Side-chain swaps in a minibinder against a bacterial thioesterase domain-containing protein

The target is a bacterial thioesterase domain-containing protein: MSNDIMNYLDKDRFAAFVGIKLVEVKPGYAIARLEITDDHLNAVNIVQGGVIFTLADFAFAAASNSHGQVSLGINANISYFQPPQGKIITAIAKEVFINKKIASYNVEIFDEDEKIIARFTGMVYRKKDELPID

The starting minibinder, our first baseline, is: SEAEEAEAKRIEEQLIEAIRQLAQARSEVQQFKEQLDDKVLAGKADVLFKKFNALVDPDDDDEKQFLKETKELYPEFEALLAEYRPAIAAAQ

Predicted structure:
């Protein structure tokens, strides 16, 4: 189960380009992590908000697809609280509810000191198709 | 058959678009409810949220019925947004 979903998630070329690593995935739950480099910084040397969104979105995709059905994001919102301390940021996605057609997730993003730097919420439409694991 | 698969795909595509529109309208109503302390409008919002919650947890897997109900609920959210927008503007 988890090996098959991890192989599917490794095909996300944009997440790989950004440097995002999947740390853990299990039903309705995922942890993703990013080491911040200079390429992630904005013009004032603060981590770009889009980078944080991409990390959260990847964790959200991992958690939502963890049940084996193809899940398509239909709504997402992010709030940024503060810049991270250190060079590692971690996103933890947790399922809020799941039903036949819709599921919802909260993703909290933390710096190395475990301070919350952002919060993401997302909703997926659950397709009948199963993930293409074979 | 290929014809049956193509029709099912078209229905699913319509459904994804309809539910995306409905979910966005719901998100906007939620945001307005948080911005504006208006008990009448908040009560209307809560009624629609209950309808949404019932819609997304159906008893069966009838996609055509789900699409129909999604399309019927969307204008109710849009009507409530039309009430919220001037109230939000007046409060600013």

All structures and binding effects described here come from computation, and none has been measured.

What does R20N+E63R do? The binder's Arg20, in helix 1, hydrogen-bonds to the backbone of target Gly73 and rests on Ile74, while its Glu63, in helix 3, forms a salt bridge with target Lys128. The variant is predicted to impair binding. It cannot be placed on the target reliably, so its contacts are unknown. A shorter reach at position 20 or a positive charge near the target's lysines could be responsible.

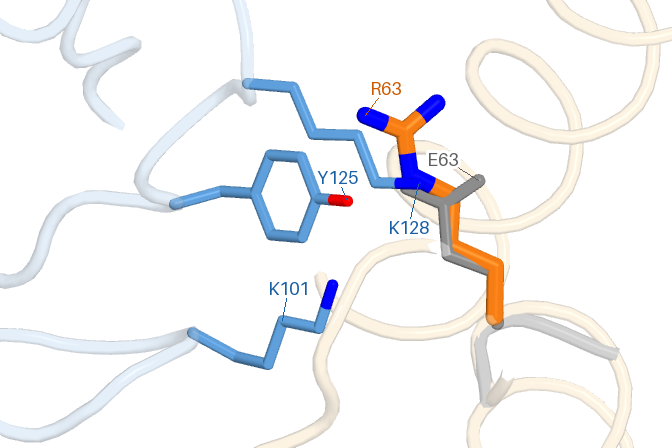
E63R, with the variant laid onto the baseline's pose, shows the old side chain in gray, the new one in orange, and target Lys101, Tyr125 and Lys128 in blue. These views use one predicted model apiece and draw its polar contacts as dashes; the text counts only contacts that most of the models share.

How does I16D fare, given that Ile16 in helix 1 lies against target Leu72 and Tyr125? Predicted binding is about the same, and the baseline stays. Asp16 still touches Leu72 and pairs with target Lys127, while the binder's Glu63 loses its salt bridge. The gains and losses may cancel.

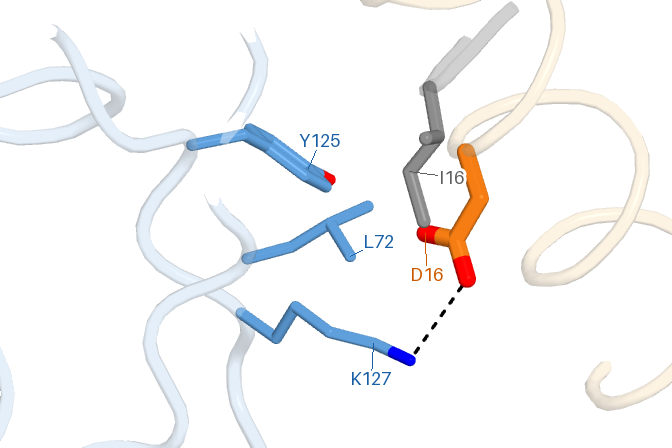
I16D is shown with target Leu72, Tyr125 and Lys127.

What about S27E, at a helix 1 serine that only grazes target Asn75? The modelled complex is about as stable as before, so Ser27 is retained. Glutamate merely brushes target Asn75, Asn77 and Thr121, which suggests that its extra length finds no firm partner.

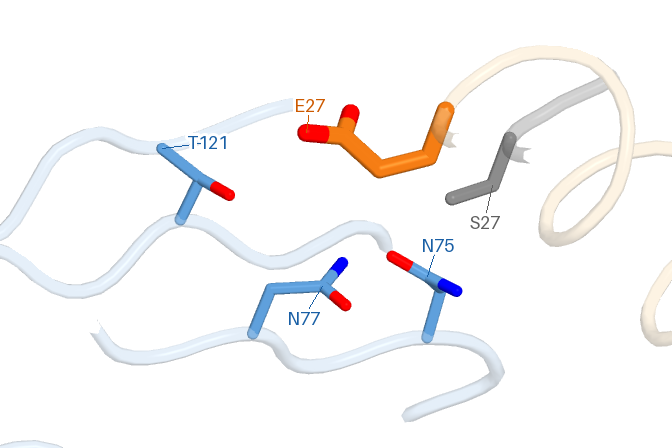
S27E appears beside target Asn75, Asn77 and Thr121.

What follows from I19L+D60R? Ile19 in helix 1 sits against target Ile74, Ile102 and Tyr125, and Asp60, in the loop after helix 2, hardly reaches target Lys100. The pair is predicted to stabilize the complex greatly and becomes the baseline. Leu19 rests on Tyr125, and the backbone of Arg60 hydrogen-bonds to target Lys101. The binder's Glu12 also gains a hydrogen bond to Tyr125 and is no longer near the like-charged target Asp129. The binder may be seated better overall, but neither swap can be credited alone.

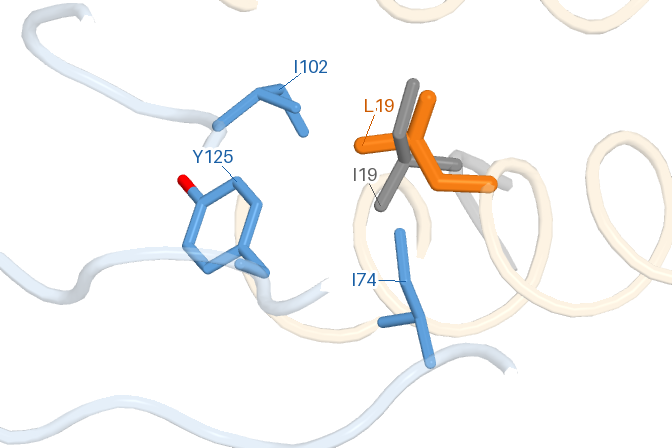
I19L is drawn among target Ile74, Ile102 and Tyr125.

How does R20L+R60Q compare? The binder's Arg20 holds target Gly73 and Ile74, and its Arg60 bonds to target Lys101. This variant is predicted to impair binding severely. Leu20 lies against target Asn75 instead, and Gln60 only skims target Lys100 and Lys101. A leucine side chain cannot donate a hydrogen bond, and the loss of polar links in both helix and loop may explain the drop.

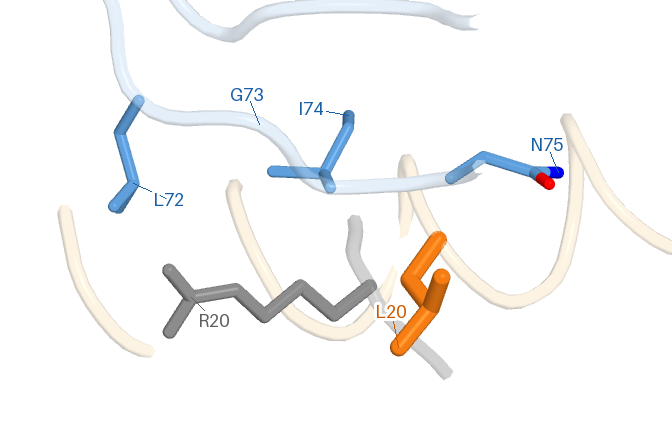
R20L is shown along target Leu72, Gly73, Ile74 and Asn75.

What happens with A23L+D59H? Ala23 in helix 1 touches target Asn75, while the binder's loop residue Asp59 leans on target Lys100 and hydrogen-bonds to its backbone. The prediction is a strongly destabilized complex. Leu23 reaches target Ile74, Asn75 and Met123, but His59 makes no lasting contact. The added packing may not repay the lost loop bond, or leucine may be too bulky this close to the strand.

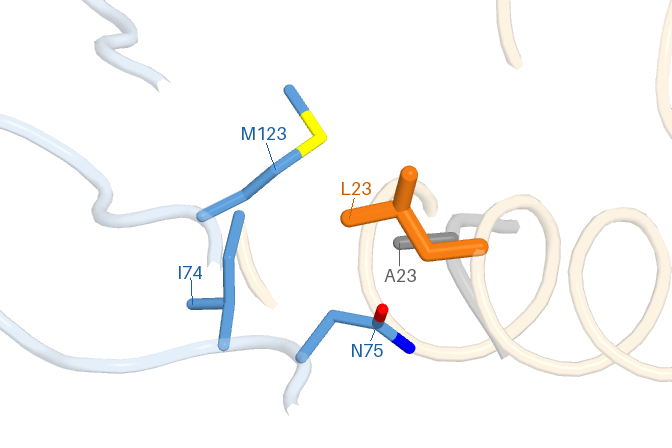
A23L faces target Ile74, Asn75 and Met123.

What is the effect of L15F+F52W? Leu15 in helix 1 rests on target Tyr125, and Phe52 in helix 2 on target Met123. Together the swaps are predicted to impair binding greatly. Both keep their partners, with Phe15 adding target Lys101 and Trp52 adding target Ile102, yet the binder's Ser27, Asp57 and Asp59 lose hydrogen bonds. The larger rings may push these polar groups out of position.

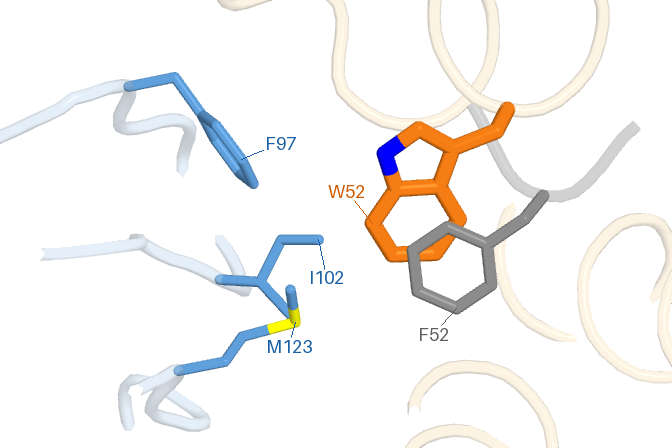
F52W is seen with target Phe97, Ile102 and Met123.

And L15A alone, which shortens the binder's leucine beside target Tyr125? It is predicted to destabilize the complex sharply. Ala15 has no persistent contact, and the binder's Glu12 loses its hydrogen bond to Tyr125, although its Glu63 gains such a bond. Leucine probably both covers the tyrosine ring and helps to position its neighbours.

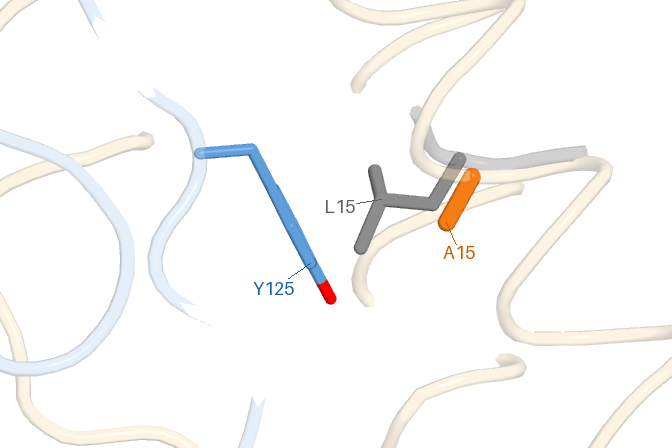
L15A is shown next to target Tyr125.

What does D57M change? Asp57, at the end of helix 2, hydrogen-bonds through its backbone to target Asn99. The swap is predicted to improve binding and joins the baseline. Met57 keeps that bond and also lies against target Phe97. A long, flexible, nonpolar side chain suits an aromatic surface better than a short carboxylate does, which is the likely source of the gain.

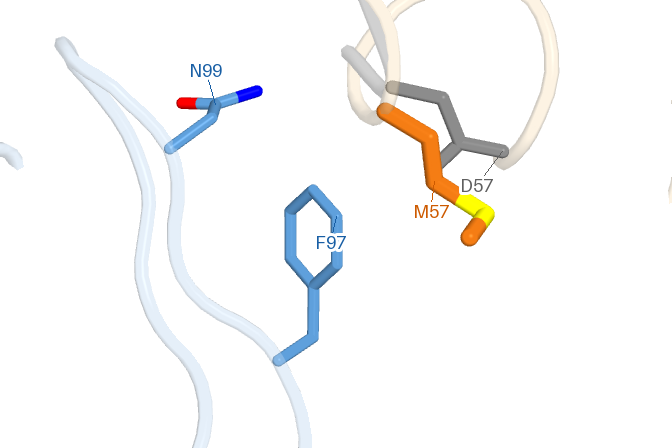
D57M appears with target Phe97 and Asn99.

Where does D59M+E63W lead? The binder's Asp59 bonds to the backbone of target Lys100, and its Glu63 now forms a salt bridge with target Lys101. Binding is predicted to be badly impaired. Met59 scarcely meets Lys100, Trp63 touches Lys101 without pairing with its charge, and the binder's Asp61 loses its salt bridge to Lys100. This lysine-bearing loop seems to prefer acidic partners to hydrophobic ones.

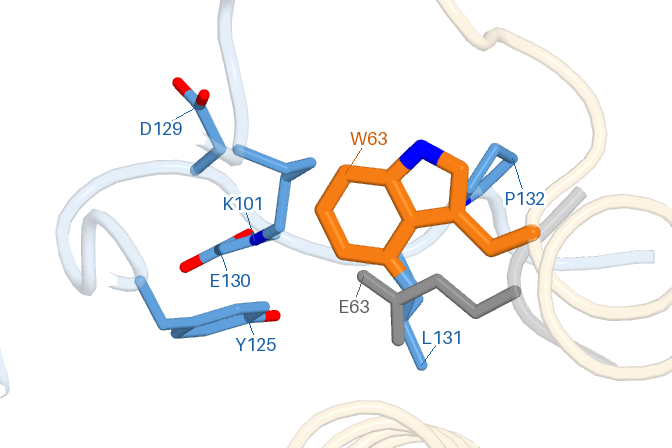
E63W is drawn with target Lys101, Tyr125 and the stretch from Asp129 to Pro132.

How does the complex respond to E12R+Q24I? In helix 1, Glu12 hydrogen-bonds to target Tyr125 and Gln24 to target Asn75. A large destabilization is predicted. Both bonds vanish, Arg12 still touches Tyr125 but sits near the positive target Lys128, and the binder's Leu15 comes off the tyrosine. Charge repulsion and looser packing are plausible causes, though a contribution from Ile24 cannot be excluded.

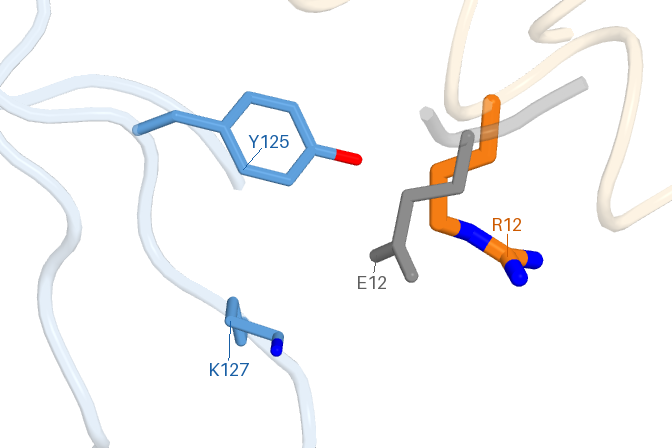
E12R is shown beside target Tyr125 and Lys127.

What comes of K9E+M57R? Lys9 in helix 1 has no regular partner on the target, while the binder's Met57 engages target Phe97 and Asn99. Predicted stability is essentially unchanged, and the baseline stands. Glu9 also lacks a partner, and Arg57 reproduces methionine's contacts. Arginine's long hydrocarbon stem can apparently serve against Phe97 as well.

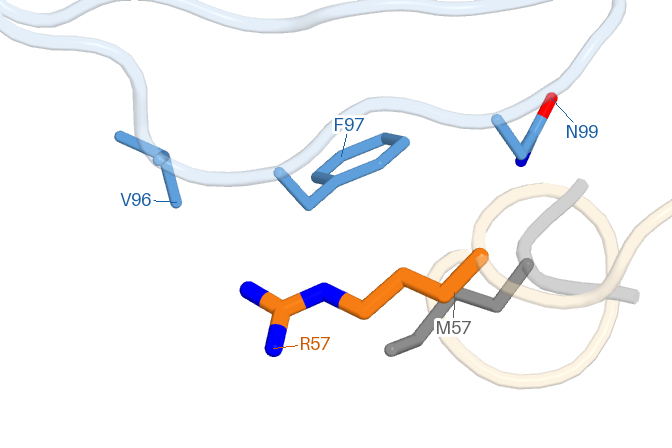
M57R is pictured with target Val96, Phe97 and Asn99.

What about the aromatic pair R20W+M57Y? The binder's Arg20 bonds to target Gly73 and rests on Ile74, and its Met57 meets target Phe97 and Asn99. This combination is predicted to impair binding. Tyr57 preserves methionine's contacts, whereas Trp20 bonds to the backbone of Ile74 in place of Gly73. That shift points toward position 20, although the swaps are not tested separately.

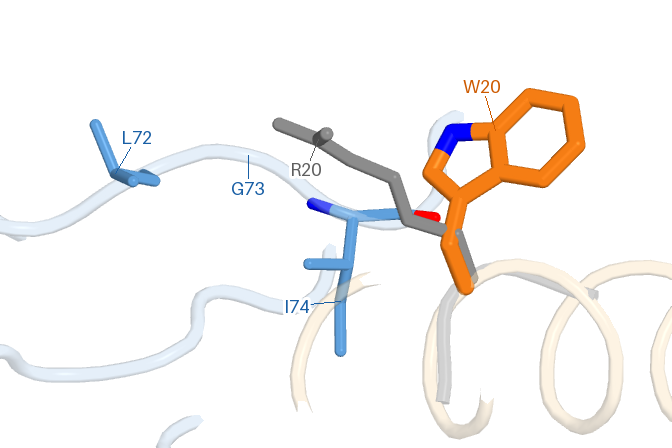
R20W is shown against target Leu72, Gly73 and Ile74.

How does I16S+R20H turn out? In helix 1, Ile16 now leans on target Tyr125, with Arg20 still on target Gly73 and Ile74. The swaps are predicted to destabilize the complex greatly. Ser16 still touches Tyr125, His20 bonds to the Ile74 backbone, and the binder's Glu12 trades its Tyr125 bond for the backbone of target Lys128. Since I16D is tolerated in the starting design, losing arginine may matter more, but that remains an inference.

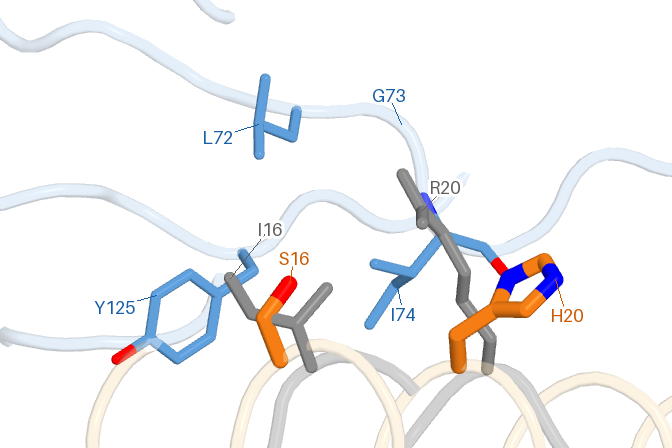
I16S+R20H is drawn with target Leu72, Gly73, Ile74 and Tyr125.

What does D61E do to the binder's loop, where Asp61 forms a salt bridge with target Lys100? Binding is predicted to stay about level, so Asp61 remains. Glu61 makes the same bridge, probably because the flexible lysine can meet an acid of either length.

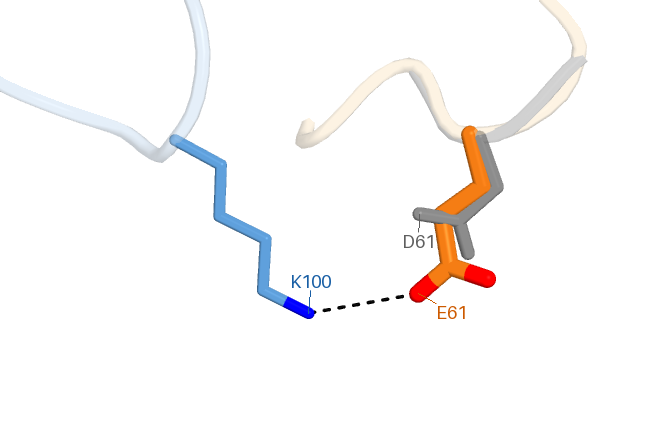
D61E appears beside target Lys100.

What results from Q24G+E63D? The binder's Gln24 hydrogen-bonds to target Asn75, and its Glu63 both lies against target Lys101 and pairs with its charge. The variant is predicted to stabilize the complex and becomes the baseline. Gly24 has little contact with Asn75, but the backbone of the binder's Ala23 now bonds to it, and Asp63 keeps the salt bridge. Removing the glutamine side chain may let Asn75 approach the helix, though either swap could supply the gain.

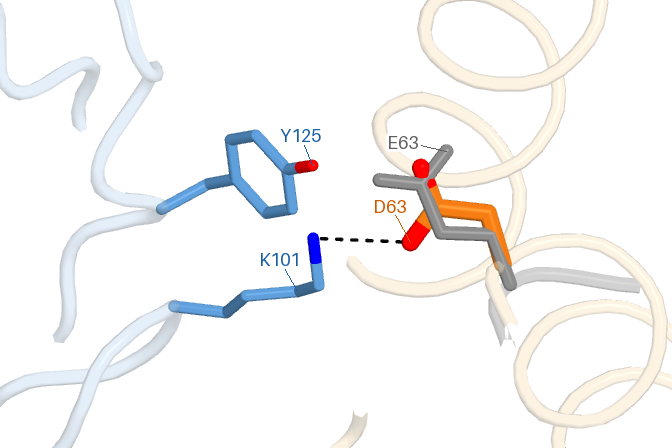
E63D is shown with target Lys101 and Tyr125.

How does I16W+D59N fare? The binder's Ile16 touches target Tyr125, and its Asp59 holds target Lys100. Severely impaired binding is predicted. Asn59 keeps aspartate's contacts without its charge. Trp16 adds target Leu72 and bonds to the backbone of target Gly73, while the binder's Arg20 loses that bond, and its Glu12 and Ser27 lose theirs to target Tyr125 and Asn75. The bulky indole may displace better interactions, and the missing negative charge may also count.

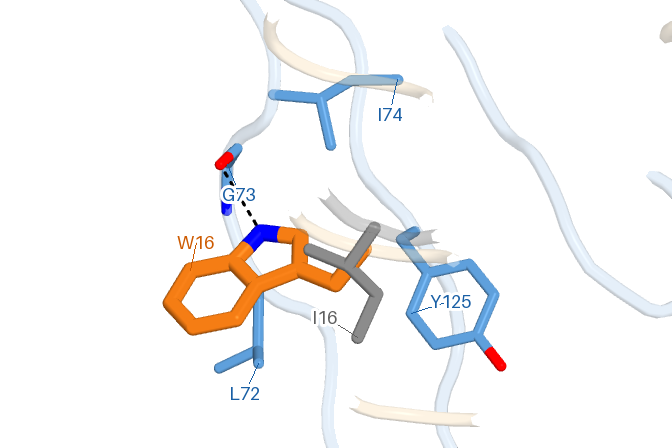
I16W is seen among target Leu72, Gly73, Ile74 and Tyr125.

The best design of the series carries I19L+Q24G+D57M+D60R+E63D. It has a confidently modelled interface and is predicted to bind far better than the start: SEAEEAEAKRIEEQLIEALRQLAGARSEVQQFKEQLDDKVLAGKADVLFKKFNALVMPDRDDDKQFLKETKELYPEFEALLAEYRPAIAAAQ

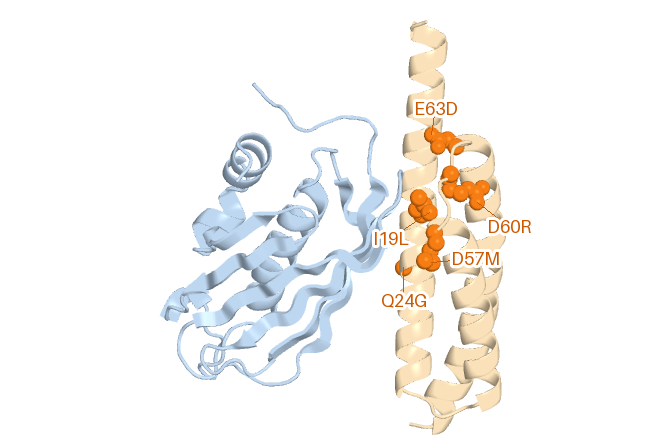
The whole final complex shows the target in pale blue and the binder in pale orange, with side chains that differ from the start as orange spheres.

Against this target, the predictions favor a first helix that surrounds target Tyr125 with Glu12, Leu15, Ile16 and Leu19. Leu15 has the clearest individual support, while position 16 also accepts aspartate in the starting design. Along the target strand from Gly73 to Asn77, they favor a binder with Arg20 bonded to the Gly73 backbone, small residues at 23 and 24, and Ser27 bonded to the asparagines. In helix 2, Phe52 and Val56 cover target Met123 and Ile102, and position 57 does best with a long side chain, methionine or arginine, against target Phe97. Facing target Lys100 and Lys101, the preferred binder has acids at 59, 61 and 63, along with Arg60, whose benefit is not separated from that of Leu19.

The predictions argue against shrinking the binder's Leu15. On the less direct evidence of paired swaps, they also disfavor replacing its Arg20, putting positive charge at 12 or 63, removing the acid at 59, and adding bulk at 15, 16, 23, 52 or 63. Extra packing appears to pay when it leaves the existing hydrogen bonds and salt bridges in place.